# Side-chain chemistry of a minibinder against an MnmC-like methyltransferase

A surface that mixes acids, arginines and small hydrophobic patches poses an awkward chemical problem: a binder has to cover the nonpolar parts without stranding the charges between them. Such a surface, on an MnmC-like methyltransferase domain-containing protein from Alphaproteobacteria, was the site for a 67-residue helical minibinder. All structures and changes in binding described here were predicted, not measured.

Target sequence: MTTPFQSKSEDQTRQDKLTWREGDMPYSEEFGDFYYSQADGRAESRHVFLAGNGLPERFVPASLFTIGELGFGTGLNFLETWEAWDAAAAEGAELVFHTFELNLLEPAAMERALSAWPDLTERTNRLVSAWPTHPEGDVELVFCEGAKTVRLHVHHGLAREVMPDMRFKADAWYLDGFAPSRNPEMWSADLLAIVAEKTVDGGTFATYSAAGWVRRNLQAAGFEVEKRPGHSGKRDMSVGRLIG

Starting binder: MTDEEIVKAAEVKMERAQREAREFQAYIKKNGATPESMKRLKELVQQVRASRKRLYQDIGRAWRAAH

The two are predicted to dock like this:
């Protein structure tokens, strides 16, 4: 069963030249890269972004936890984080998720991309139902589960332009843009310095990249950087902590 | 088993359940839904939910034992 909007020519009329490969895997023609891992995006999200930042364990004692993200994409990391938050956090706690995205997807594209995981359908429906039909500016959504709160702030624009004036500090960063070779601006020394400025003392980052120049930019920004085995023990990933 | 080994085993079980549910949904999309296949998919989704709950319980226990 395929949906009518899987047509390649129909998908190619969208702003960021979104196309669909291997069925429902979203691909950015602008950046020449997939929105999530071809292998298993759920497991990569948990291994790299959550576990790499010590999550969900760090949610357990928190009353407020702030996450920054470069590259919202389909929202897969957010949904995985939300599942972990709901399970681990105490009643009354609040998760604040600040993410920066140049090309916001329309709700139908998000739904299609996330449809691969039937156990995610309920949270996908909640996200997509709240998402603007034609997103042109920032998106702010609030979800409540009993006394637990999740605030999603999607900042539309180039992260280096919109982030400097913001007043937040993240406990953890997901550095999840398209591959550094495809979108080096998301990994530049200038942007990563701003990321460090928006990080609490001892705050963390994780990324799927172990590229040497990315590591050096993170180190120059003030992070201690460690390479670790990536998902399934293949390519190395990078994790680290702001030296405070 | 150590707390770390228990958490890893629970993670493997959850990932297996997620893969099985995803693959069965793909089967339904290719071959068409029936009442029987939709019931099976619901059961597989419930298995993912149960295994995820166990994983996060094991993670919380391991954290509290270390702190």
């Amino acid at each position: 069963m395929t949906t009518p909007f899987q047509s390649k020519s129909e998908d190619q009329t969208r702003q960021d030249k979104l196309t669909w490969r291997e069925g429902d895997m979203p691909y950015s023609e602008e950046f020449g890269d997939f929105y999530y891992s071809q292998a298993d995006g759920r497991a990569e999200s948990r291994h790299v972004f959550l576990a790499g930042n010590g999550l969900p364990e760090r949610f357990v004692p928190a009353s407020l936890f702030t996450i920054g993200e470069l590259g919202f994409g389909t929202g897969l990391n957010f949904l995985e984080t939300w599942e972990a938050w709901d399970a681990a956090a105490a009643e009354g706690a609040e998760l604040v998720f600040h993410t920066f995205e140049l090309n916001l997807l329309e709700p139908a594209a998000m739904e299609r991309a996330l449809s691969a995981w039937p156990d995610l359908t309920e949270r996908t429906n909640r996200l997509v139902s709240a998402w603007p039909t034609h997103p042109e500016g920032d998106v702010e959504l609030v979800f409540c589960e009993g006394a637990k709160t999740v605030r999603l702030h999607v900042h539309h624009g180039l992260a280096r332009e919109v982030m400097p004036d913001m007043r937040f500090k993240a406990d953890a960063w997901y550095l999840d843009g398209f591959a550094p070779s495809r979108n080096p601006e998301m990994w530049s020394a200038d942007l990563l310095a701003i990321v460090a400025e928006k990080t609490v003392d001892g705050g963390t980052f994780a990324t799927y990249s172990a590229a040497g120049w990315v590591r050096r930019n993170l180190q120059a920004a003030g992070f201690e950087v460690e390479k670790r085995p990536g998902h399934s023990g293949k390519r190395d990933m990078s994790v680290g902590r702001l030296i405070g | 088993m150590t707390d770390e080994e228990i958490v890893k085993a629970a993670e493997v079980k959850m990932e297996r359940a997620q893969r099985e549910a995803r693959e069965f949904q793909a089967y339904i999309k290719k071959n068409g839904a029936t009442p029987e296949s939709m019931k099976r998919l619901k059961e597989l989704v419930q298995q993912v939910r149960a295994s995820r709950k166990r994983l996060y319980q094991d993670i919380g226990r391991a954290w509290r034992a270390a702190h």

At the start, the binder's first helix lay against target R46 and the stretch from S115 to P118. Its second helix ran from target P118 and D119, past E83, to P56, V60 and P61. Each mutant was compared with the parent sequence, meaning the best design up to that point.

## 1. R to T at position 52

Replacing R with T at position 52, in the second helix, gave a far poorer predicted binder. Despite lying near the like-charged target R42, the arginine had formed salt bridges with target E83 and D119. With threonine, the binder could not be placed reliably, possibly because a short, β-branched side chain could not span this part of the interface.

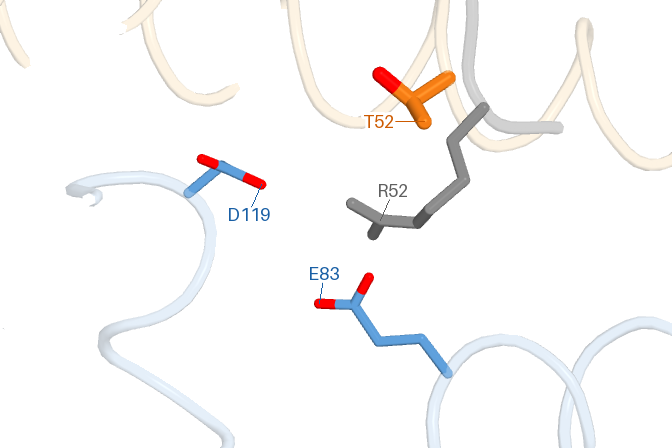
R to T at position 52, laid onto the parent's pose, with the old side chain gray, the new one orange and target E83 and D119 blue. Throughout, dashed lines are the polar contacts of just the one model drawn; the text goes by what most predictions agree on, which may be fewer bonds.

## 2. L to V at position 41

The mutant with L to V at position 41 was also a far poorer predicted binder. Leucine had reached from the second helix to target P118, whereas valine left no dependable docking arrangement. Valine is shorter and less suited to a helix, so either packing or the binder's own fold may have suffered.

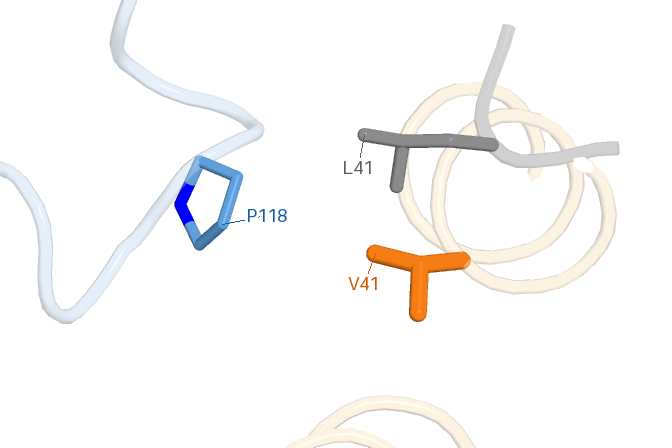
L to V at position 41, shown with target P118.

## 3. M to R at position 14

M to R at position 14, in the first helix, made a much poorer predicted binder. Methionine had rested on target R46, while arginine only grazed target H47, and the binder shifted. Binder R22 gained a salt bridge to target E44, but binder E15 and Q18 lost their bonds to R46, and binder L41 left target P118. Repulsion between the new arginine and R46 was a plausible cause.

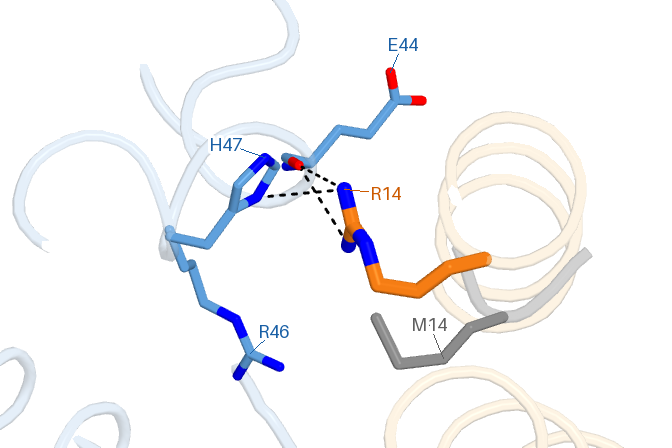
M to R at position 14, with target E44, R46 and H47.

## 4. V to A at position 48 and L to Y at position 55

Together, V to A at position 48 and L to Y at position 55 produced a better predicted binder, which became the parent sequence. Both lay in the second helix. Alanine kept valine's contact with target D119, and tyrosine brushed target R46, where leucine had lacked a steady partner.

Binder R49 now lay against D119, and binder Y56 gained a hydrogen bond to target E80 and contact with E83, although binder L41 left target P118. The helix may have settled more snugly against these acids, but neither substitution could be credited alone.

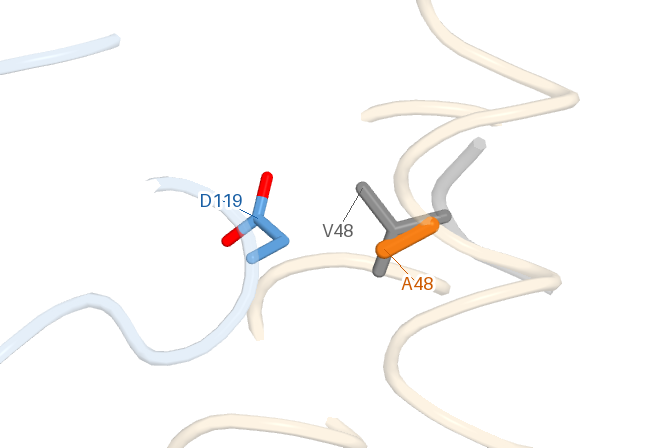
V to A at position 48, shown with target D119.

## 5. K to N at position 30

With K to N at position 30, the mutant was a comparable predicted binder, and the parent sequence was kept. Neither side chain at this late position in the first helix held a lasting contact with the target, so the charge probably contributed little.

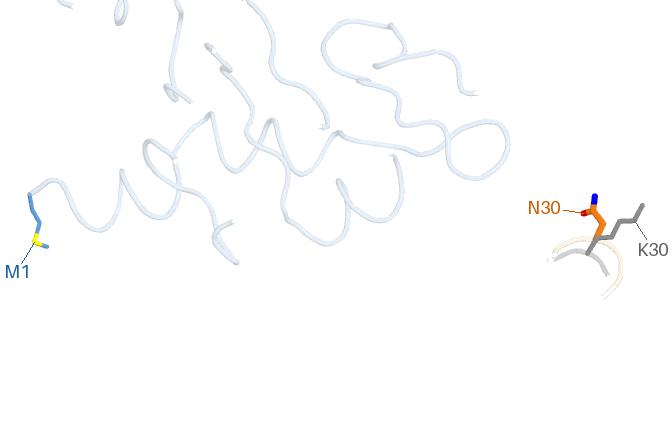
K to N at position 30, with target M1.

## 6. Q to S at position 25

Changing Q to S at position 25, in the first helix, left predicted binding about the same, and glutamine stayed. Serine still touched target P118 but lacked glutamine's hydrogen bond to the backbone of target S115. Binder K29 gained a hydrogen bond to S115 and binder L41 returned to P118, which may have compensated.

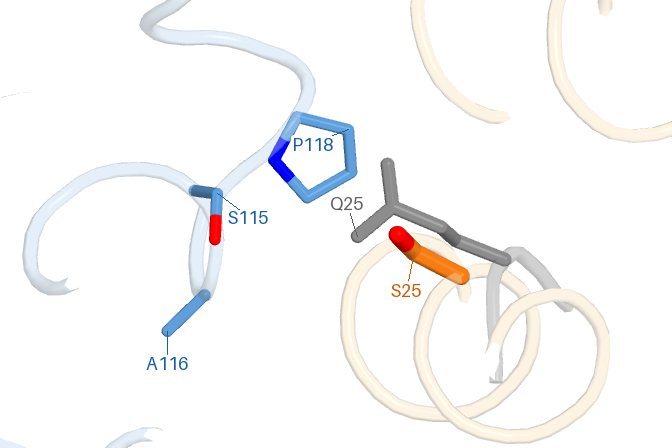
Q to S at position 25, beside target S115, A116 and P118.

## 7. F to Q at position 24

F to Q at position 24 yielded a better predicted binder and was carried forward. Neither residue at this first-helix position engaged the target steadily, so the contacts did not explain the gain. A polar, helix-friendly glutamine may have suited the binder's own structure better than an aromatic ring.

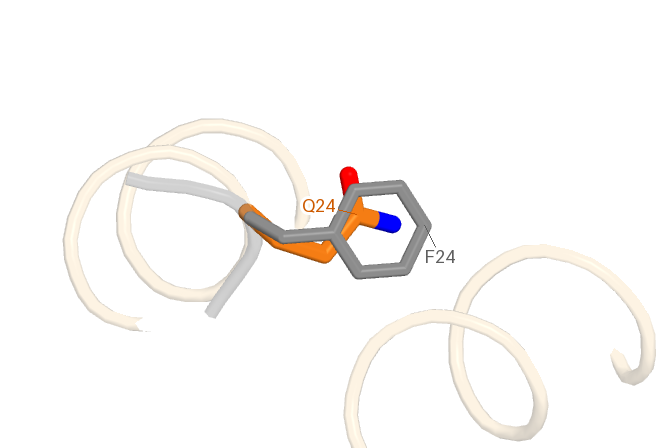
F to Q at position 24, with no target residue near enough to be drawn.

## 8. Q to L at position 25 and Q to M at position 57

Combining Q to L at position 25 with Q to M at position 57 gave a poorer predicted binder. Leucine stayed on target P118, but its side chain could not hydrogen-bond to S115. Methionine, in the second helix, skimmed target A87 as glutamine had. Binder L41 and Y56 gained contact with P118 and A87, respectively, while binder R22 lost a hydrogen bond to the backbone of target A116. The added packing perhaps failed to repay the lost bonds, though either substitution could have been responsible.

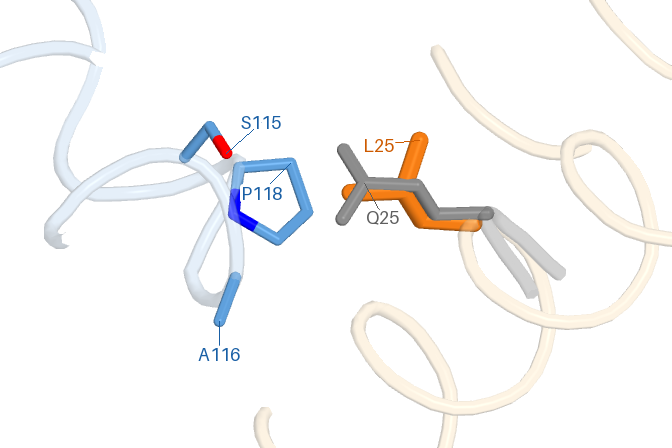
Q to L at position 25, with target S115, A116 and P118.

## 9. A to V at position 21

A poorer predicted binder resulted from A to V at position 21, in the first helix. Valine sat against target P118, which alanine had scarcely reached. However, binder R22 lost its hydrogen bond to the target A116 backbone, and binder K29 lost a salt bridge with target D24. The extra bulk may have nudged the helix away from these partners.

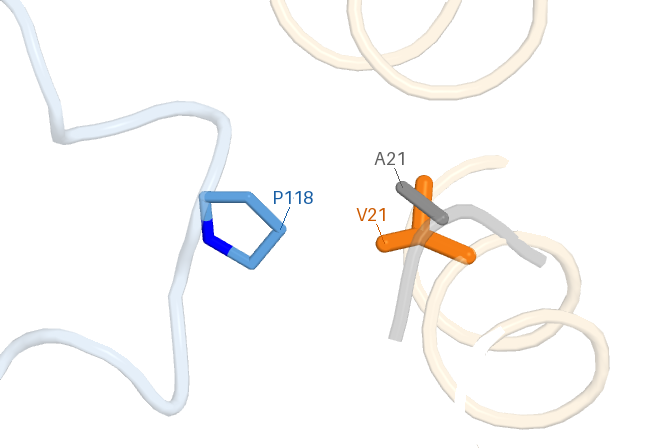
A to V at position 21, beside target P118.

## 10. M to K at position 14

The mutant carrying M to K at position 14 was a poorer predicted binder. Like arginine before it, lysine exchanged methionine's packing against target R46 for a faint touch on H47. Binder Q18 gained a hydrogen bond to target D119, but binder E15 lost its salt bridge to R46, and binder R22 let go of target A116 and W117. Both substitutions at this position suggested that positive charge was unwelcome beside R46.

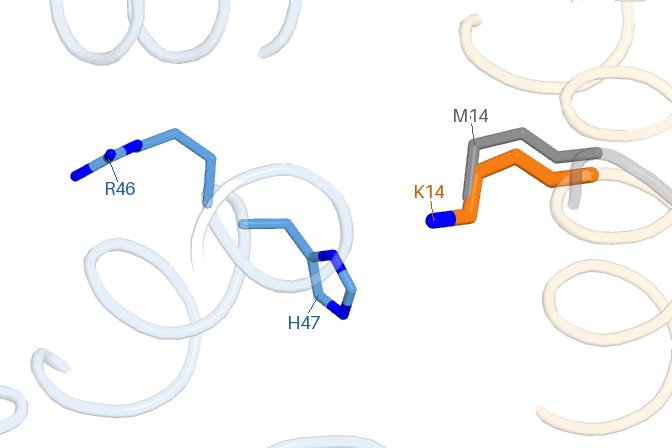
M to K at position 14, with target R46 and H47.

## 11. G to A at position 60

Changing G to A at position 60 made a better predicted binder, and this mutant became the parent sequence. Glycine, late in the second helix, had made only a glancing contact with target V60, whereas alanine rested on target A88. The added methyl group probably filled a small nonpolar space, and it may also have steadied the helix, since alanine restricts the backbone more than glycine does.

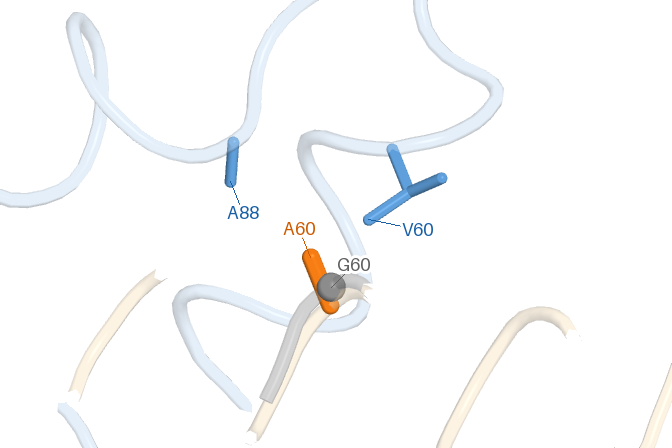
G to A at binder position 60, with target V60 and A88.

## 12. I to L at position 59

I to L at position 59, in the second helix, gave a similar predicted binder and was not retained. Both isomers lay against target P56 and E57. This patch apparently accepted an aliphatic side chain of that size wherever it branched.

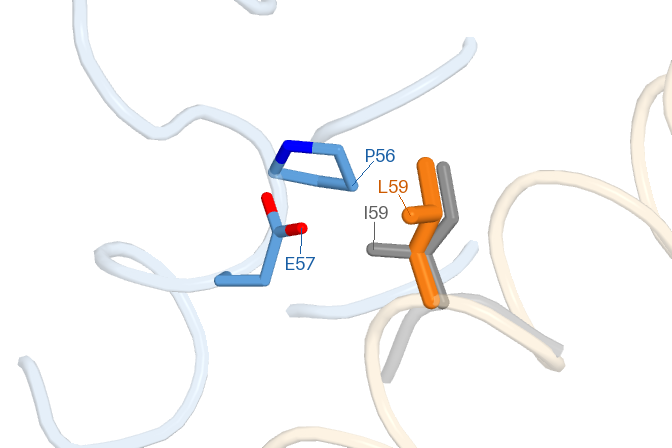
I to L at position 59, beside target P56 and E57.

## 13. Y to K at position 55

With Y to K at position 55, the mutant was a poorer predicted binder. Tyrosine had lightly touched target R46, and lysine put a positive charge close to it. Binder Y56 gained contact with target A87 but lost its packing on L50 and its hydrogen bond to E80. Repulsion from R46 and disturbance of the neighboring tyrosine were both plausible costs.

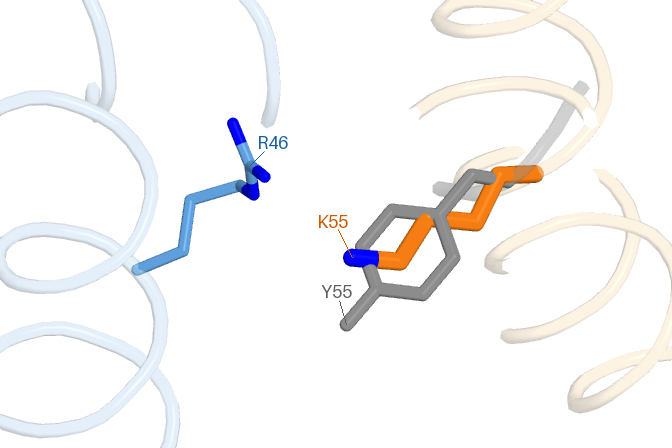
Y to K at position 55, shown with target R46.

## 14. R to Y at position 52

R to Y at position 52 produced a roughly equivalent predicted binder, so arginine remained. The salt bridges to target E83 and D119 disappeared, but tyrosine hydrogen-bonded to target R42 and R46 and lay against them and E80. Binder R49 also gained packing on target E122, and binder Y56 on R46.

Set beside the threonine mutant, made from an earlier parent sequence, this suggested that reach and polar bonding mattered more than positive charge. With both acids and bases nearby, different large side chains could find different partners.

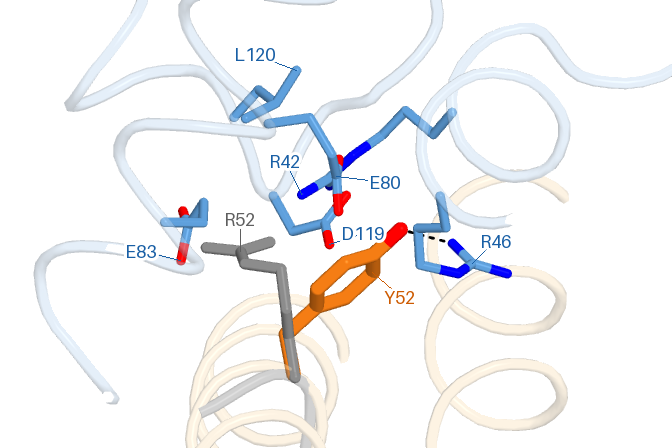
R to Y at position 52, among target R42, R46, E80, E83, D119 and L120.

## 15. Q to F at position 25 and V to D at position 45

Pairing Q to F at position 25 with V to D at position 45 gave a far poorer predicted binder. Phenylalanine lay on target S115 and P118 without glutamine's hydrogen bond. In the second helix, valine had covered target P118 and D119; aspartate kept only D119, bonding to its backbone. Binder L41 regained P118, while binder R49 lost its salt bridge with target E122. Placing an acid against D119 may have been costly, but its effect could not be separated from that of the ring.

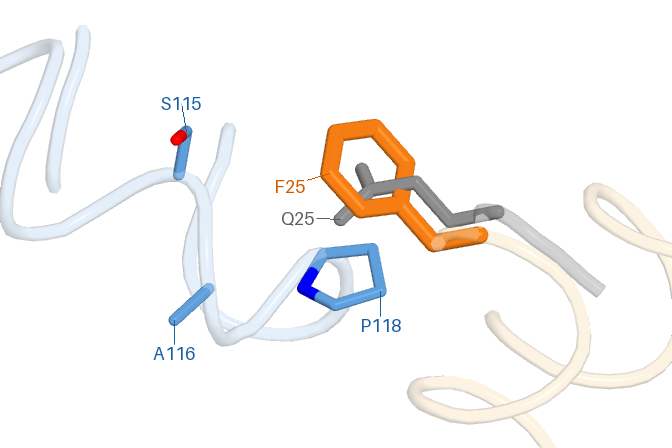
Q to F at position 25, with target S115 and P118.

## 16. I to Y at position 59

A much poorer predicted binder came from I to Y at position 59. Tyrosine met target P56 and E57 just as isoleucine had, so the contacts offered no clear explanation. Since leucine had been tolerated, the larger ring or its hydroxyl group may have fitted badly.

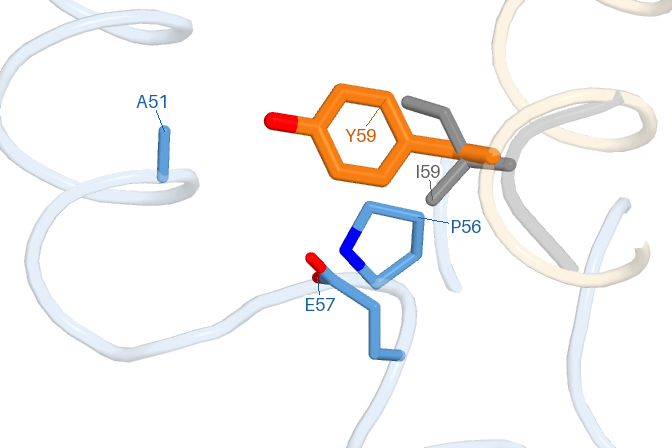
I to Y at position 59, with target A51, P56 and E57.

## 17. Q to N at position 25

Predicted binding was essentially unchanged by Q to N at position 25, and the parent sequence stood. The shorter amide preserved both the hydrogen bond to the target S115 backbone and the contact with P118. As with serine, binder K29 bonded to S115 and binder L41 reached P118. Side-chain length seemed to matter little among the polar residues tried here.

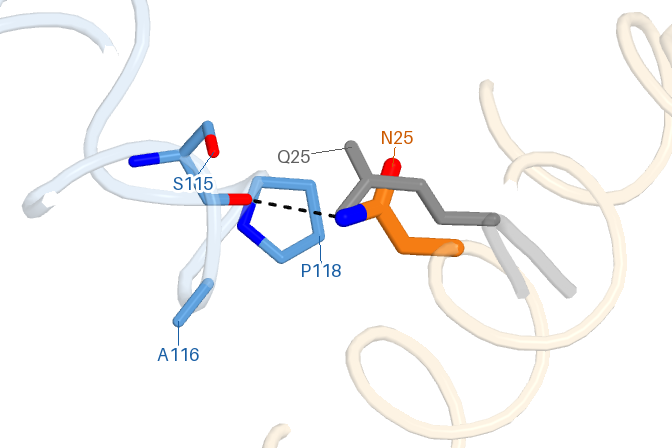
Q to N at position 25, beside target S115, A116 and P118.

## 18. Q to E at position 18

The mutant with Q to E at position 18, in the first helix, was about as good a predicted binder as the parent sequence and did not replace it. Glutamine had only brushed target R42, R46 and D119. Glutamate formed salt bridges with the arginines but sat near the negative D119. Binder Y56 gained a hydrogen bond to R46, while binder E15 lost its bridge to that residue and binder R52 came close to its positive charge. The gains and losses may have canceled.

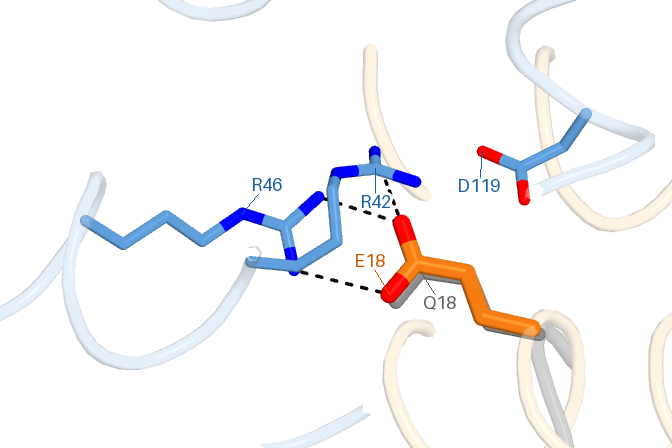
Q to E at position 18, with target R42, R46 and D119.

## The final design

The best design overall was mutant 11, a far better predicted binder than the start. It carried F to Q at position 24, V to A at position 48, L to Y at position 55 and G to A at position 60, and its interface was modelled with confidence.

Final sequence: MTDEEIVKAAEVKMERAQREAREQQAYIKKNGATPESMKRLKELVQQARASRKRYYQDIARAWRAAH

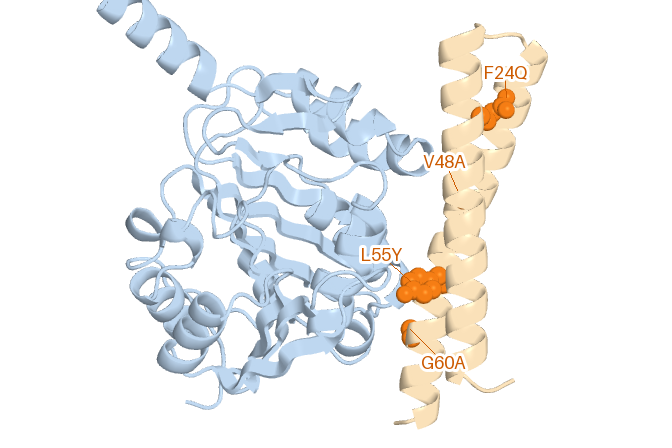
The whole final complex, with the target pale blue, the binder pale orange and the side chains that differ from the start as orange spheres.

## What this target wanted from a binder

At the charged center of the site, the predictions favored a large side chain capable of polar bonds at binder position 52: R facing target E83 and D119, or Y facing target R42 and R46. They preferred uncharged residues at positions 14 and 55, namely M and Y, with binder E15 supplying a salt bridge to R46.

Around target P118 and D119, the favored binder had a small A21, a polar Q25 (S or N served about equally), and nonpolar V45 and A48, the last tested only together with Y55. Binder L41 was strongly preferred to valine, although its target contact did not persist. Toward the other end of the interface, the predictions favored aliphatic I or L at position 59 and alanine over glycine at 60. Away from the target, Q was preferred to F at 24.

Binder R22, K29, R49 and Y56 contributed polar bonds to the modelled interface, and binder Y56, W63 and R64 covered nonpolar surface, but none of these was varied.

The predictions argued against positive charge at 14 or 55, threonine at 52, valine at 21 or 41, and tyrosine at 59. Hydrophobic residues at 25, aspartate at 45 and methionine at 57 also called for caution, though each appeared only in a double mutant.